The target was the very-short-patch-repair endonuclease from Sphingomonadales.

Target sequence: MLHGPKDTQHRARILRQSMTLPEILLWQELRKRPAGLRFRRQHPAGVYVLDFFCPRHRLAVEVDGEVHGRGDAPERDAVRDLWLAADGIRVLRIRAKDVLKDVEAVVLHISTSARG

Starting minibinder sequence: NKLRKKKFKKFLKFFKKLLKKLIKKVTKEKMKKNGLDPNDKEAFDEMVKDMYEIVSGEAKILFEIFMEDGGDEKKFEKNLYKVLSLLFELLKNQ

Backbone model:
């Protein structure tokens, strides 16, 4: 009922520790099942955790500058992509600023990429 | 780089002032629309605090967008309002 001072965590702090604002906005749209697509958040895949994952189309959607903000070395991305590809998972990388500029356009791009 | 740092500093003053104004506006409007009491000071202040913390943390990315759009304050304000509206809907459901 009431969330008093003895709550151990605050909503904003929890969200910031697990997602950046671009990820937050994108998730808010993806949870609406755009074009009938279902996404899971923080899906485990071996040693990796995928930002957003659509099981039906085996599509991982990753926001550039993930949680913790690393625009990582292309080599690490390539190794991860190959590992995921061996399990039939394709990775679509989205720029954080594109989400902030127009999340609806990003969602359309994701929906199109899932089918193709 | 000196010019870009100057522009970022000026942007920050503009951004923080605009953000505080818009968060209060969005929170009041959306609380009413969702049947919540905007005079509930604790709920209002908590929402404003949460939204400010989340969005102010992205100042650098928002500056890049602002500069790419030629420093168009009206376009930036419209986009920021959209961002805040989506964020309110998420936090309201938490």
């Amino acid at each position: 009922m009431l969330h008093g001072p003895k709550d151990t965590q605050h909503r904003a702090r929890i969200l910031r520790q697990s997602m950046t604002l671009p990820e937050i906005l994108l998730w808010q749209e993806l949870r609406k099942r755009p074009a009938g697509l279902r996404f899971r958040r923080q899906h485990p895949a071996g040693v990796y955790v995928l930002d957003f994952f659509c099981p039906r189309h085996r599509l991982a959607v990753e926001v550039d500058g993930e949680v913790h903000g690393r625009g990582d070395a292309p080599e690490r991305d390539a190794v991860r992509d190959l590992w995921l590809a061996a399990d039939g998972i394709r990775v679509l990388r989205i720029r954080a600023k594109d989400v902030l500029k127009d999340v609806e356009a990003v969602v359309l791009h994701i929906s199109t990429s899932a089918r193709g | 780089n000196k010019l870009r740092k100057k522009k970022f500093k000026k942007f920050l003053k503009f951004f923080k002032k605009l953000l505080k104004k818009l968060i209060k506006k969005v929170t009041k409007e959306k609380m009413k629309k969702n049947g919540l009491d905007p005079n509930d000071k604790e709920a209002f202040d908590e929402m404003v605090k949460d939204m400010y913390e989340i969005v102010s943390g992205e100042a650098k990315i928002l500056f890049e967008i602002f500069m790419e759009d030629g420093g168009d304050e009206k376009k930036f304000e419209k986009n920021l309002y959209k961002v805040l509206s989506l964020l309110f809907e998420l936090l309201k459901n938490q």

All structures and binding outcomes here were computed, with no affinity measurements behind them.

Trial 1 made the change V55->W in the binder's second helix, where the valine rested against target L21. Given this change, the model expected binding far below that of the starting design, which remained the baseline. The variant could not be placed reliably on the target. Tryptophan was probably too large for the space beside L21.

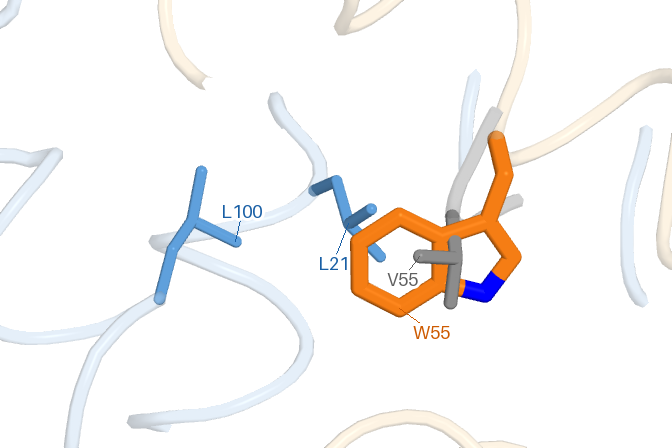
Binder V55->W with target L21 and L100, showing the old side chain in gray, the new one in orange and target residues in blue. Throughout, dashed lines are the polar contacts of just the one model drawn; some don't hold up in repeat predictions, and the text doesn't count them.

Trial 2 tested binder E53->K, replacing a glutamate that grazed target A12 and R16. This variant was predicted to bind worse than the baseline and was dropped. No dependable bound structure emerged, but a positive charge brought near R16 may have been repelled.

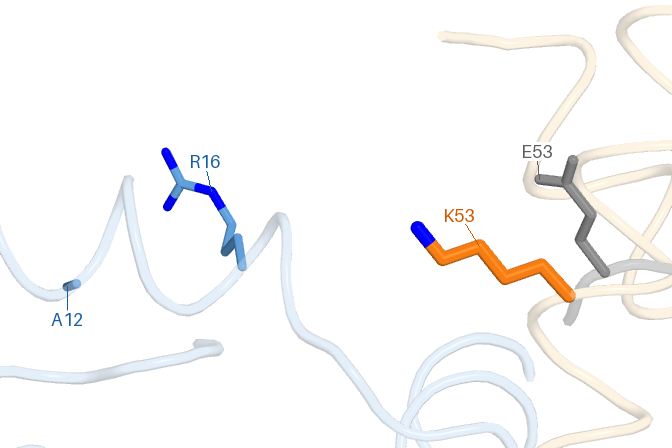
Binder E53->K with target A12 and R16.

Trial 3 tested binder E58->S. The glutamate lay against target L21 and hydrogen-bonded to its backbone. Carrying serine, the binder was predicted to be about as strong as the baseline, which stood. S58 kept the L21 contact without the hydrogen bond. The binder moved, its I54 leaving target A12 while its D50, I61 and V83 reached target R16, A96 and L21, respectively. Either the hydrogen bond contributed little or these contacts made up for it.

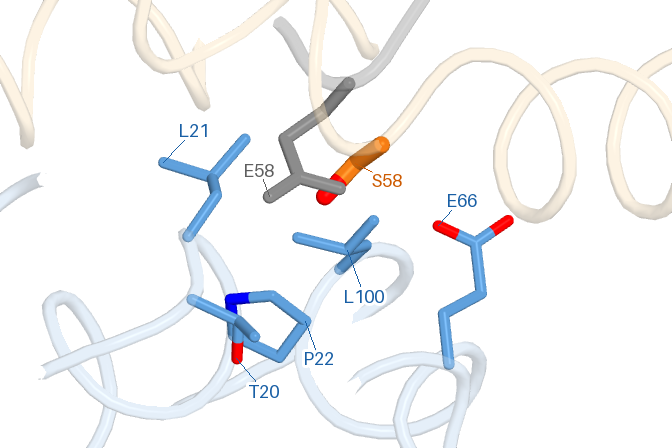
Binder E58->S with target T20, L21, P22, E66 and L100.

Trial 4 tested binder D50->E. The aspartate formed a salt bridge with target R11 and touched A12. In silico, affinity declined relative to the baseline, and D50 stayed. The longer E50 paired with target R16 instead, while binder I54 lost target A12 and binder L90 lost target Q28. Switching arginine partners may have disturbed the packing in this particular pose.

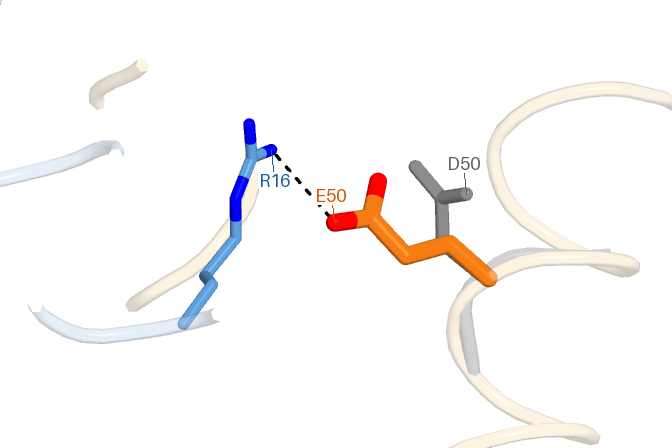
Binder D50->E with target R16, the old binder overlaid on the new pose.

Trial 5 tested V83->I in the binder's third helix, where the valine contacted target L25. What this change did was boost predicted binding, and the variant became the baseline. I83 reached target L21 and L100 as well as L25. Elsewhere, binder D50 paired with target R16 and binder E58 met target P22, while binder I54 left target A12. The extra carbon likely filled a gap among the target's leucines.

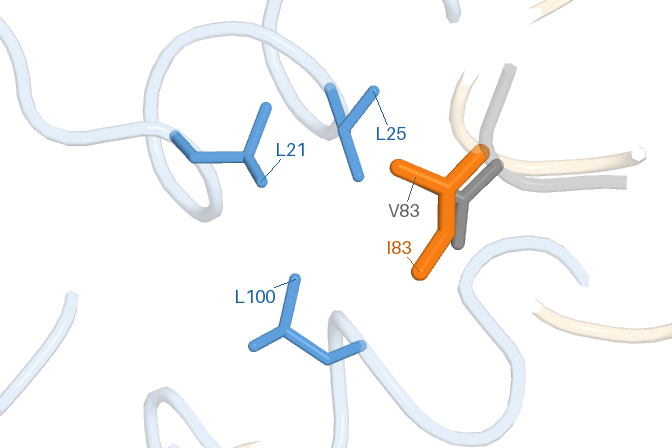
Binder V83->I with target L21, L25 and L100.

Trial 6 tested binder K82->R, where the lysine formed a salt bridge with target E104. Given arginine, the model expected essentially unaltered binding, so K82 stayed. R82 hydrogen-bonded to the backbone of target L100 and K101, and binder L90 lost contact with target L15. One polar interaction seemed to have been traded for another of similar value.

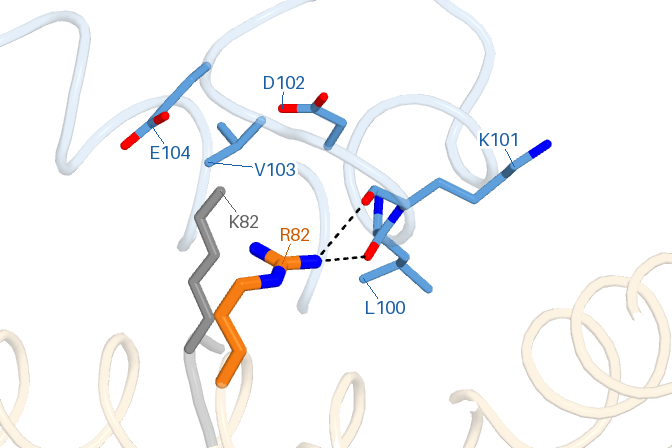
Binder K82->R with target L100, K101, D102, V103 and E104.

Trial 7 tested binder N79->L, also in the third helix. The asparagine hydrogen-bonded to the backbone of target L100. This variant was predicted to bind better and became the baseline, with I83 retained. L79 leaned against target K101, although binder K82, I83 and L90 lost their respective contacts with target E104, L25 and L15. A lysine has a long hydrocarbon stem, and covering it with leucine may have outweighed those losses.

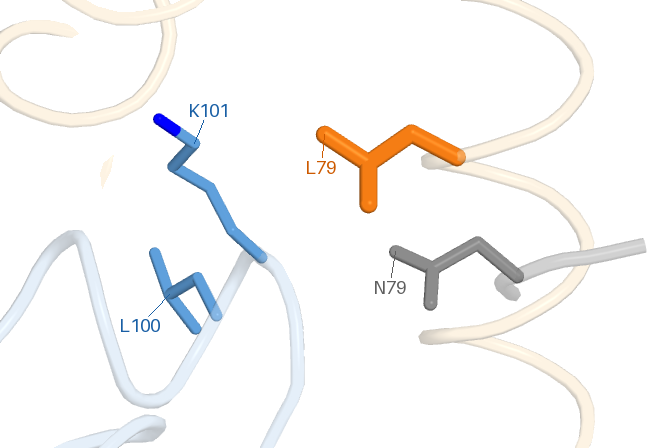
Binder N79->L with target L100 and K101.

Trial 8 tested binder V55->M, again replacing the valine beside target L21. Carrying methionine, the binder was modelled as no different in strength from the baseline, and V55 stayed. M55 only brushed L21, and binder L87 lost its contact with that leucine. Flexible methionine could probably bend away from a tight spot in a way that tryptophan's rigid rings could not.

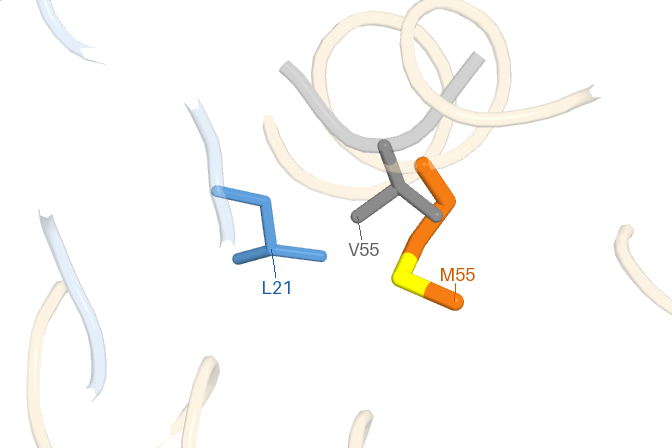
Binder V55->M with target L21.

Trial 9 tested binder E58->L. The glutamate now touched target L21 and P22 and still hydrogen-bonded to the L21 backbone. In silico, affinity fell far below the baseline, and the change was discarded. L58 contacted target L21 and L100 in an altered pose. Binder K82 gained a hydrogen bond to the backbone of target K101, but binder V55 and L87 lost target L21, and binder L62 lost target L100. Since serine had been tolerated, the missing bond to L21 was an unlikely explanation alone. More plausibly, a bulky nonpolar group beside the target backbone displaced the surrounding packing.

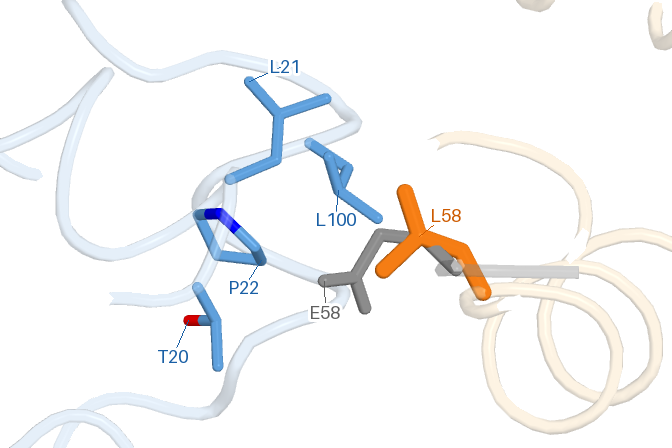
Binder E58->L with target T20, L21, P22 and L100.

Trial 10 tested binder D50->N. In this baseline, the aspartate had no consistent partner on the target. The change left predicted binding much as it was and was not kept. N50 touched target A12. The negative charge at this position appeared dispensable here.

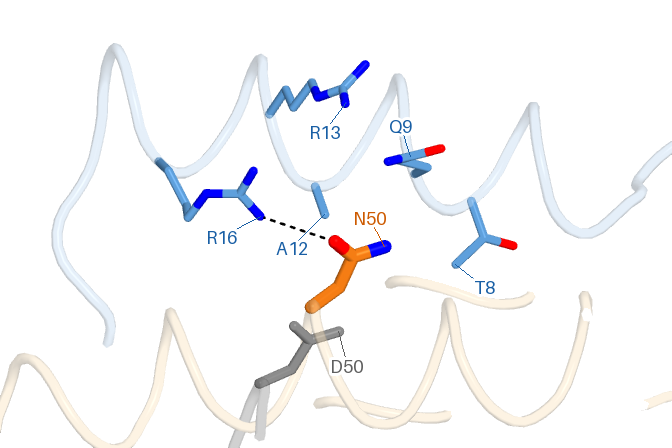
Binder D50->N with target T8, Q9, A12, R13 and R16.

Trial 11 tested binder I61->E in the second helix, where the isoleucine sat against target K97 and L100. Given glutamate, the model expected greatly diminished binding, and the baseline stood. The bound arrangement became uncertain. Burying a carboxylate against L100 probably cost more than any attraction to K97 could repay.

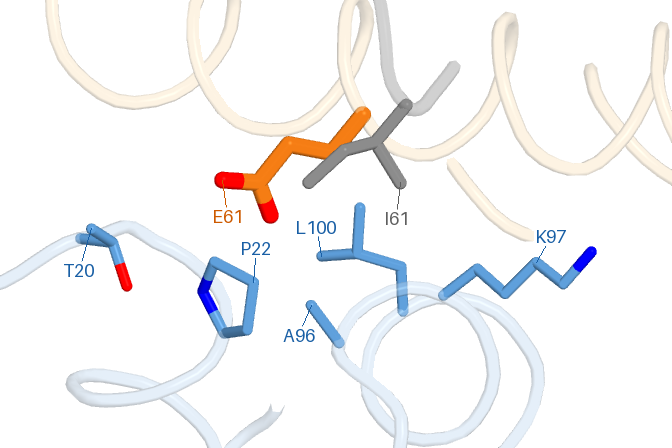
Binder I61->E with target T20, P22, A96, K97 and L100, the variant overlaid on the earlier design's pose.

Trial 12 tested binder L90->A near the end of the third helix, where the leucine contacted target I24 and Q28. This variant was predicted to bind better and became the baseline, retaining I83 and L79. A90 touched only Q28, and the binder settled into a different position in which its E53 formed a salt bridge with target R13. Removing bulk may have let the helices seat more comfortably.

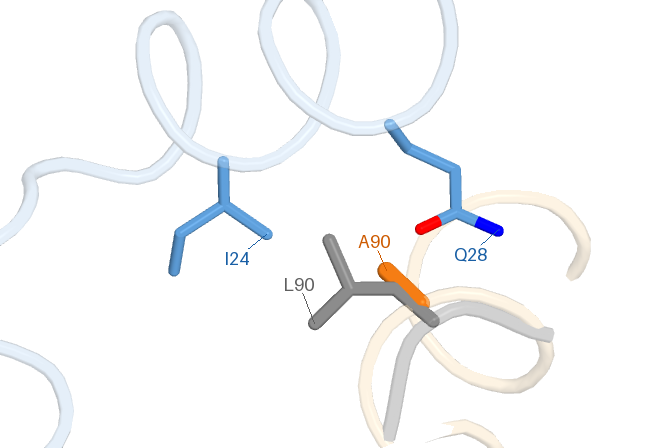
Binder L90->A with target I24 and Q28, the old binder overlaid on the new pose.

Trial 13 repeated binder D50->E, with the aspartate now lying against target R13 in a salt bridge. Carrying glutamate, the binder was predicted to be about as strong as the baseline, so D50 stayed. E50 again paired with target R16, this time with no contacts lost elsewhere. The contrast with trial 4 suggested that the cost of changing partners depended on the surrounding pose.

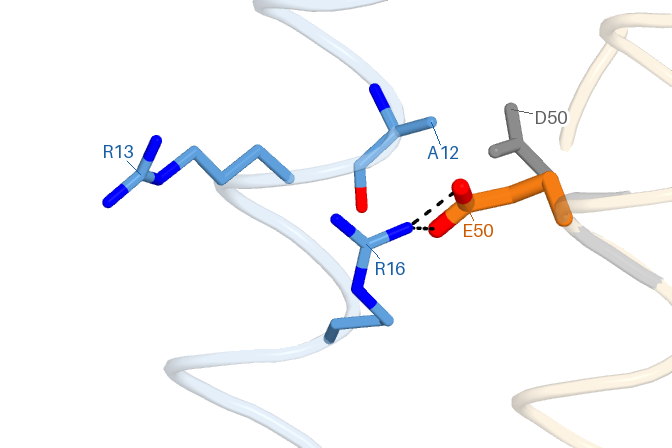
Binder D50->E with target A12, R13 and R16, the old binder overlaid on the new pose.

Trial 14 tested binder E42->K, early in the second helix, where the glutamate made no lasting contact with the target. In silico, affinity was on par with the baseline, and the change was not kept. K42 found no partner either. The binder moved and its D50 and E53 lost their salt bridges to target R13, suggesting that those pairs contributed little.

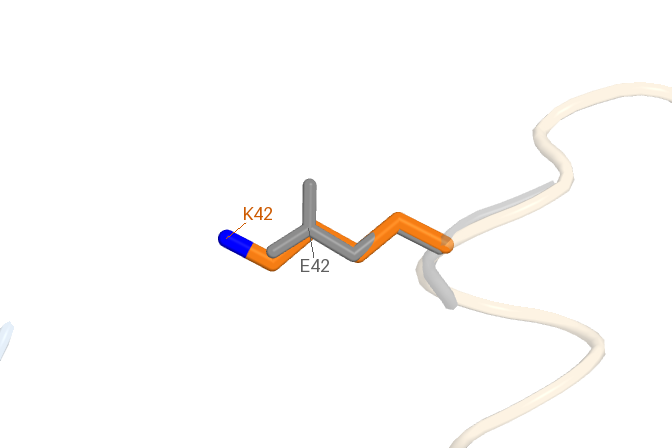
Binder E42->K, the old binder overlaid on the new pose, with no target residue near enough to draw.

Trial 15 tested binder K82->N. By now the lysine only skimmed target D102 and E104. The change left predicted binding about where it was, and K82 stayed. N82 did not engage the target, while binder I54 gained target R16 and binder E53 lost its bridge to target R13. Together with the arginine variant, this pointed to a peripheral role for position 82.

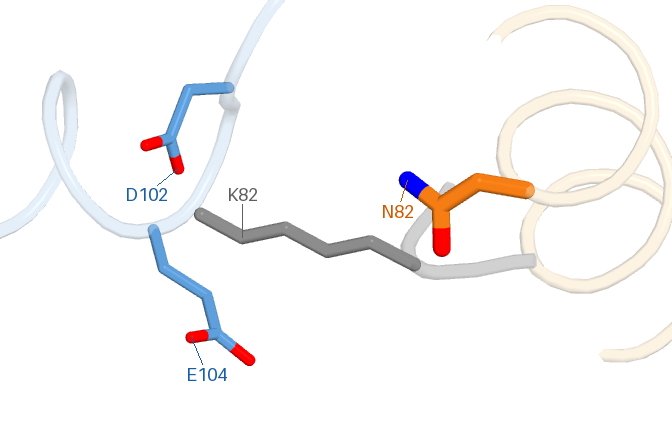
Binder K82->N with target D102 and E104.

Trial 16 tested binder N93->K at the tip of the third helix, where the asparagine lightly contacted target Q28 and R31. Given lysine, the model expected roughly unaltered binding, and the baseline stood. K93 had no persistent partner. The pose changed, again separating binder D50 and E53 from their pairing with target R13. Neither the helix tip nor those bridges seemed to carry much of the interface.

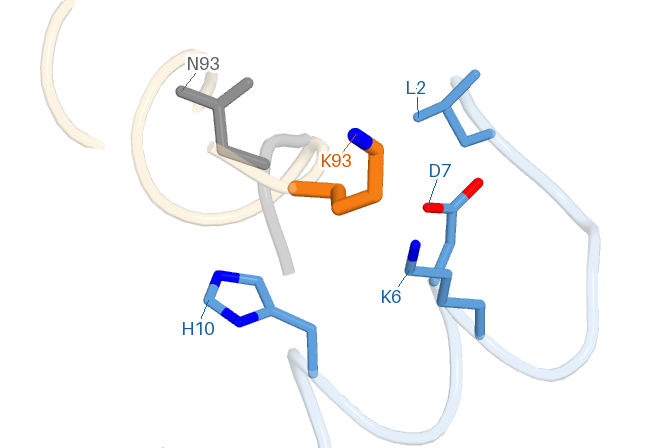
Binder N93->K with target L2, K6, D7 and H10, the old binder overlaid on the new pose.

Trial 17 tested binder I65->E in the second helix, where the isoleucine lay against target K97 and K101. This variant was predicted to bind far worse and was dropped. No trustworthy placement on the target was obtained. Despite their positive tips, the lysines probably presented their hydrocarbon stems at this spot, a surface better matched by isoleucine than by a carboxylate.

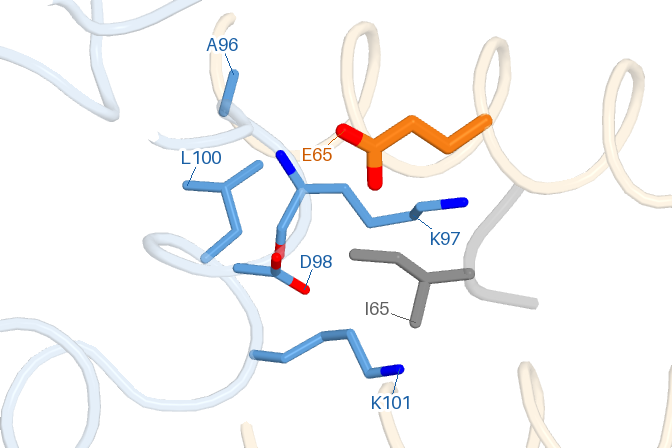
Binder I65->E with target A96, K97, D98, L100 and K101, the variant overlaid on the earlier design's pose.

Trial 18 tested binder E53->Q, where the glutamate formed a salt bridge with target R13. Carrying glutamine, the binder was predicted to be about equal to the baseline, and E53 stayed. Q53 made no regular target contact, and as the binder moved, its D50 also lost its bridge to R13. A neutral residue thus seemed acceptable where lysine, in the starting design, had been unfavorable, consistent with repulsion by the target's arginines.

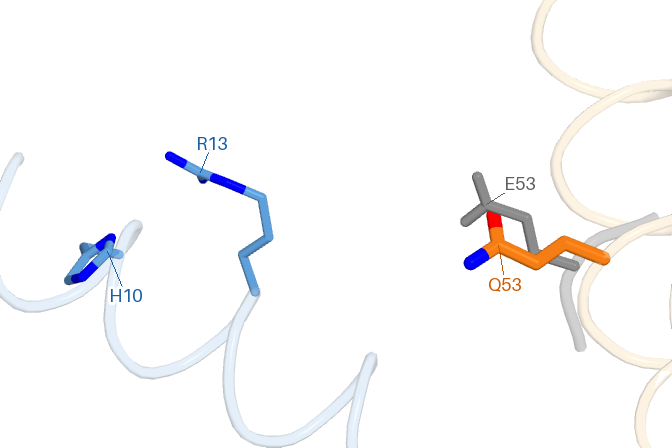
Binder E53->Q with target H10 and R13.

The best design overall was that of trial 12, combining V83->I, N79->L and L90->A. It was predicted to bind far better than the starting design, and its interface was modelled with confidence.

Final sequence: NKLRKKKFKKFLKFFKKLLKKLIKKVTKEKMKKNGLDPNDKEAFDEMVKDMYEIVSGEAKILFEIFMEDGGDEKKFEKLLYKILSLLFEALKNQ

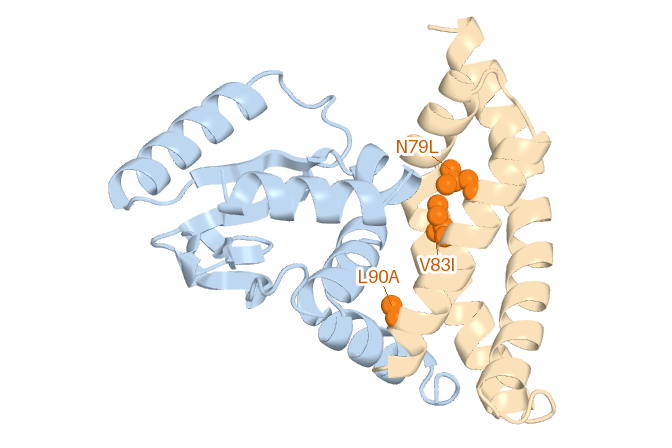
The whole final complex, with the target in pale blue, the binder in pale orange and side chains that differ from the start as orange spheres.

Taken together, the predictions favored a closely fitted nonpolar face, formed by the binder's second and third helices, over target L21 and L100 and the stems of K97 and K101. On the binder, that meant isoleucine at 61, 65 and 83, leucine at 79, a modest or flexible side chain at 55, and a small one at 90. Binder I54, L62 and L87 completed this face, and binder E68 paired with the target lysines, though none of these was varied. Binder position 58 accepted polar glutamate or serine.

The predictions were largely indifferent to the changes tried at binder positions 42, 82 and 93, and to the salt bridges with target R13. They disfavored lysine at binder 53 and, in one background, glutamate at 50. Above all, they favored avoiding tryptophan at 55, leucine at 58, and a negative charge at 61 or 65, even with target lysines close by.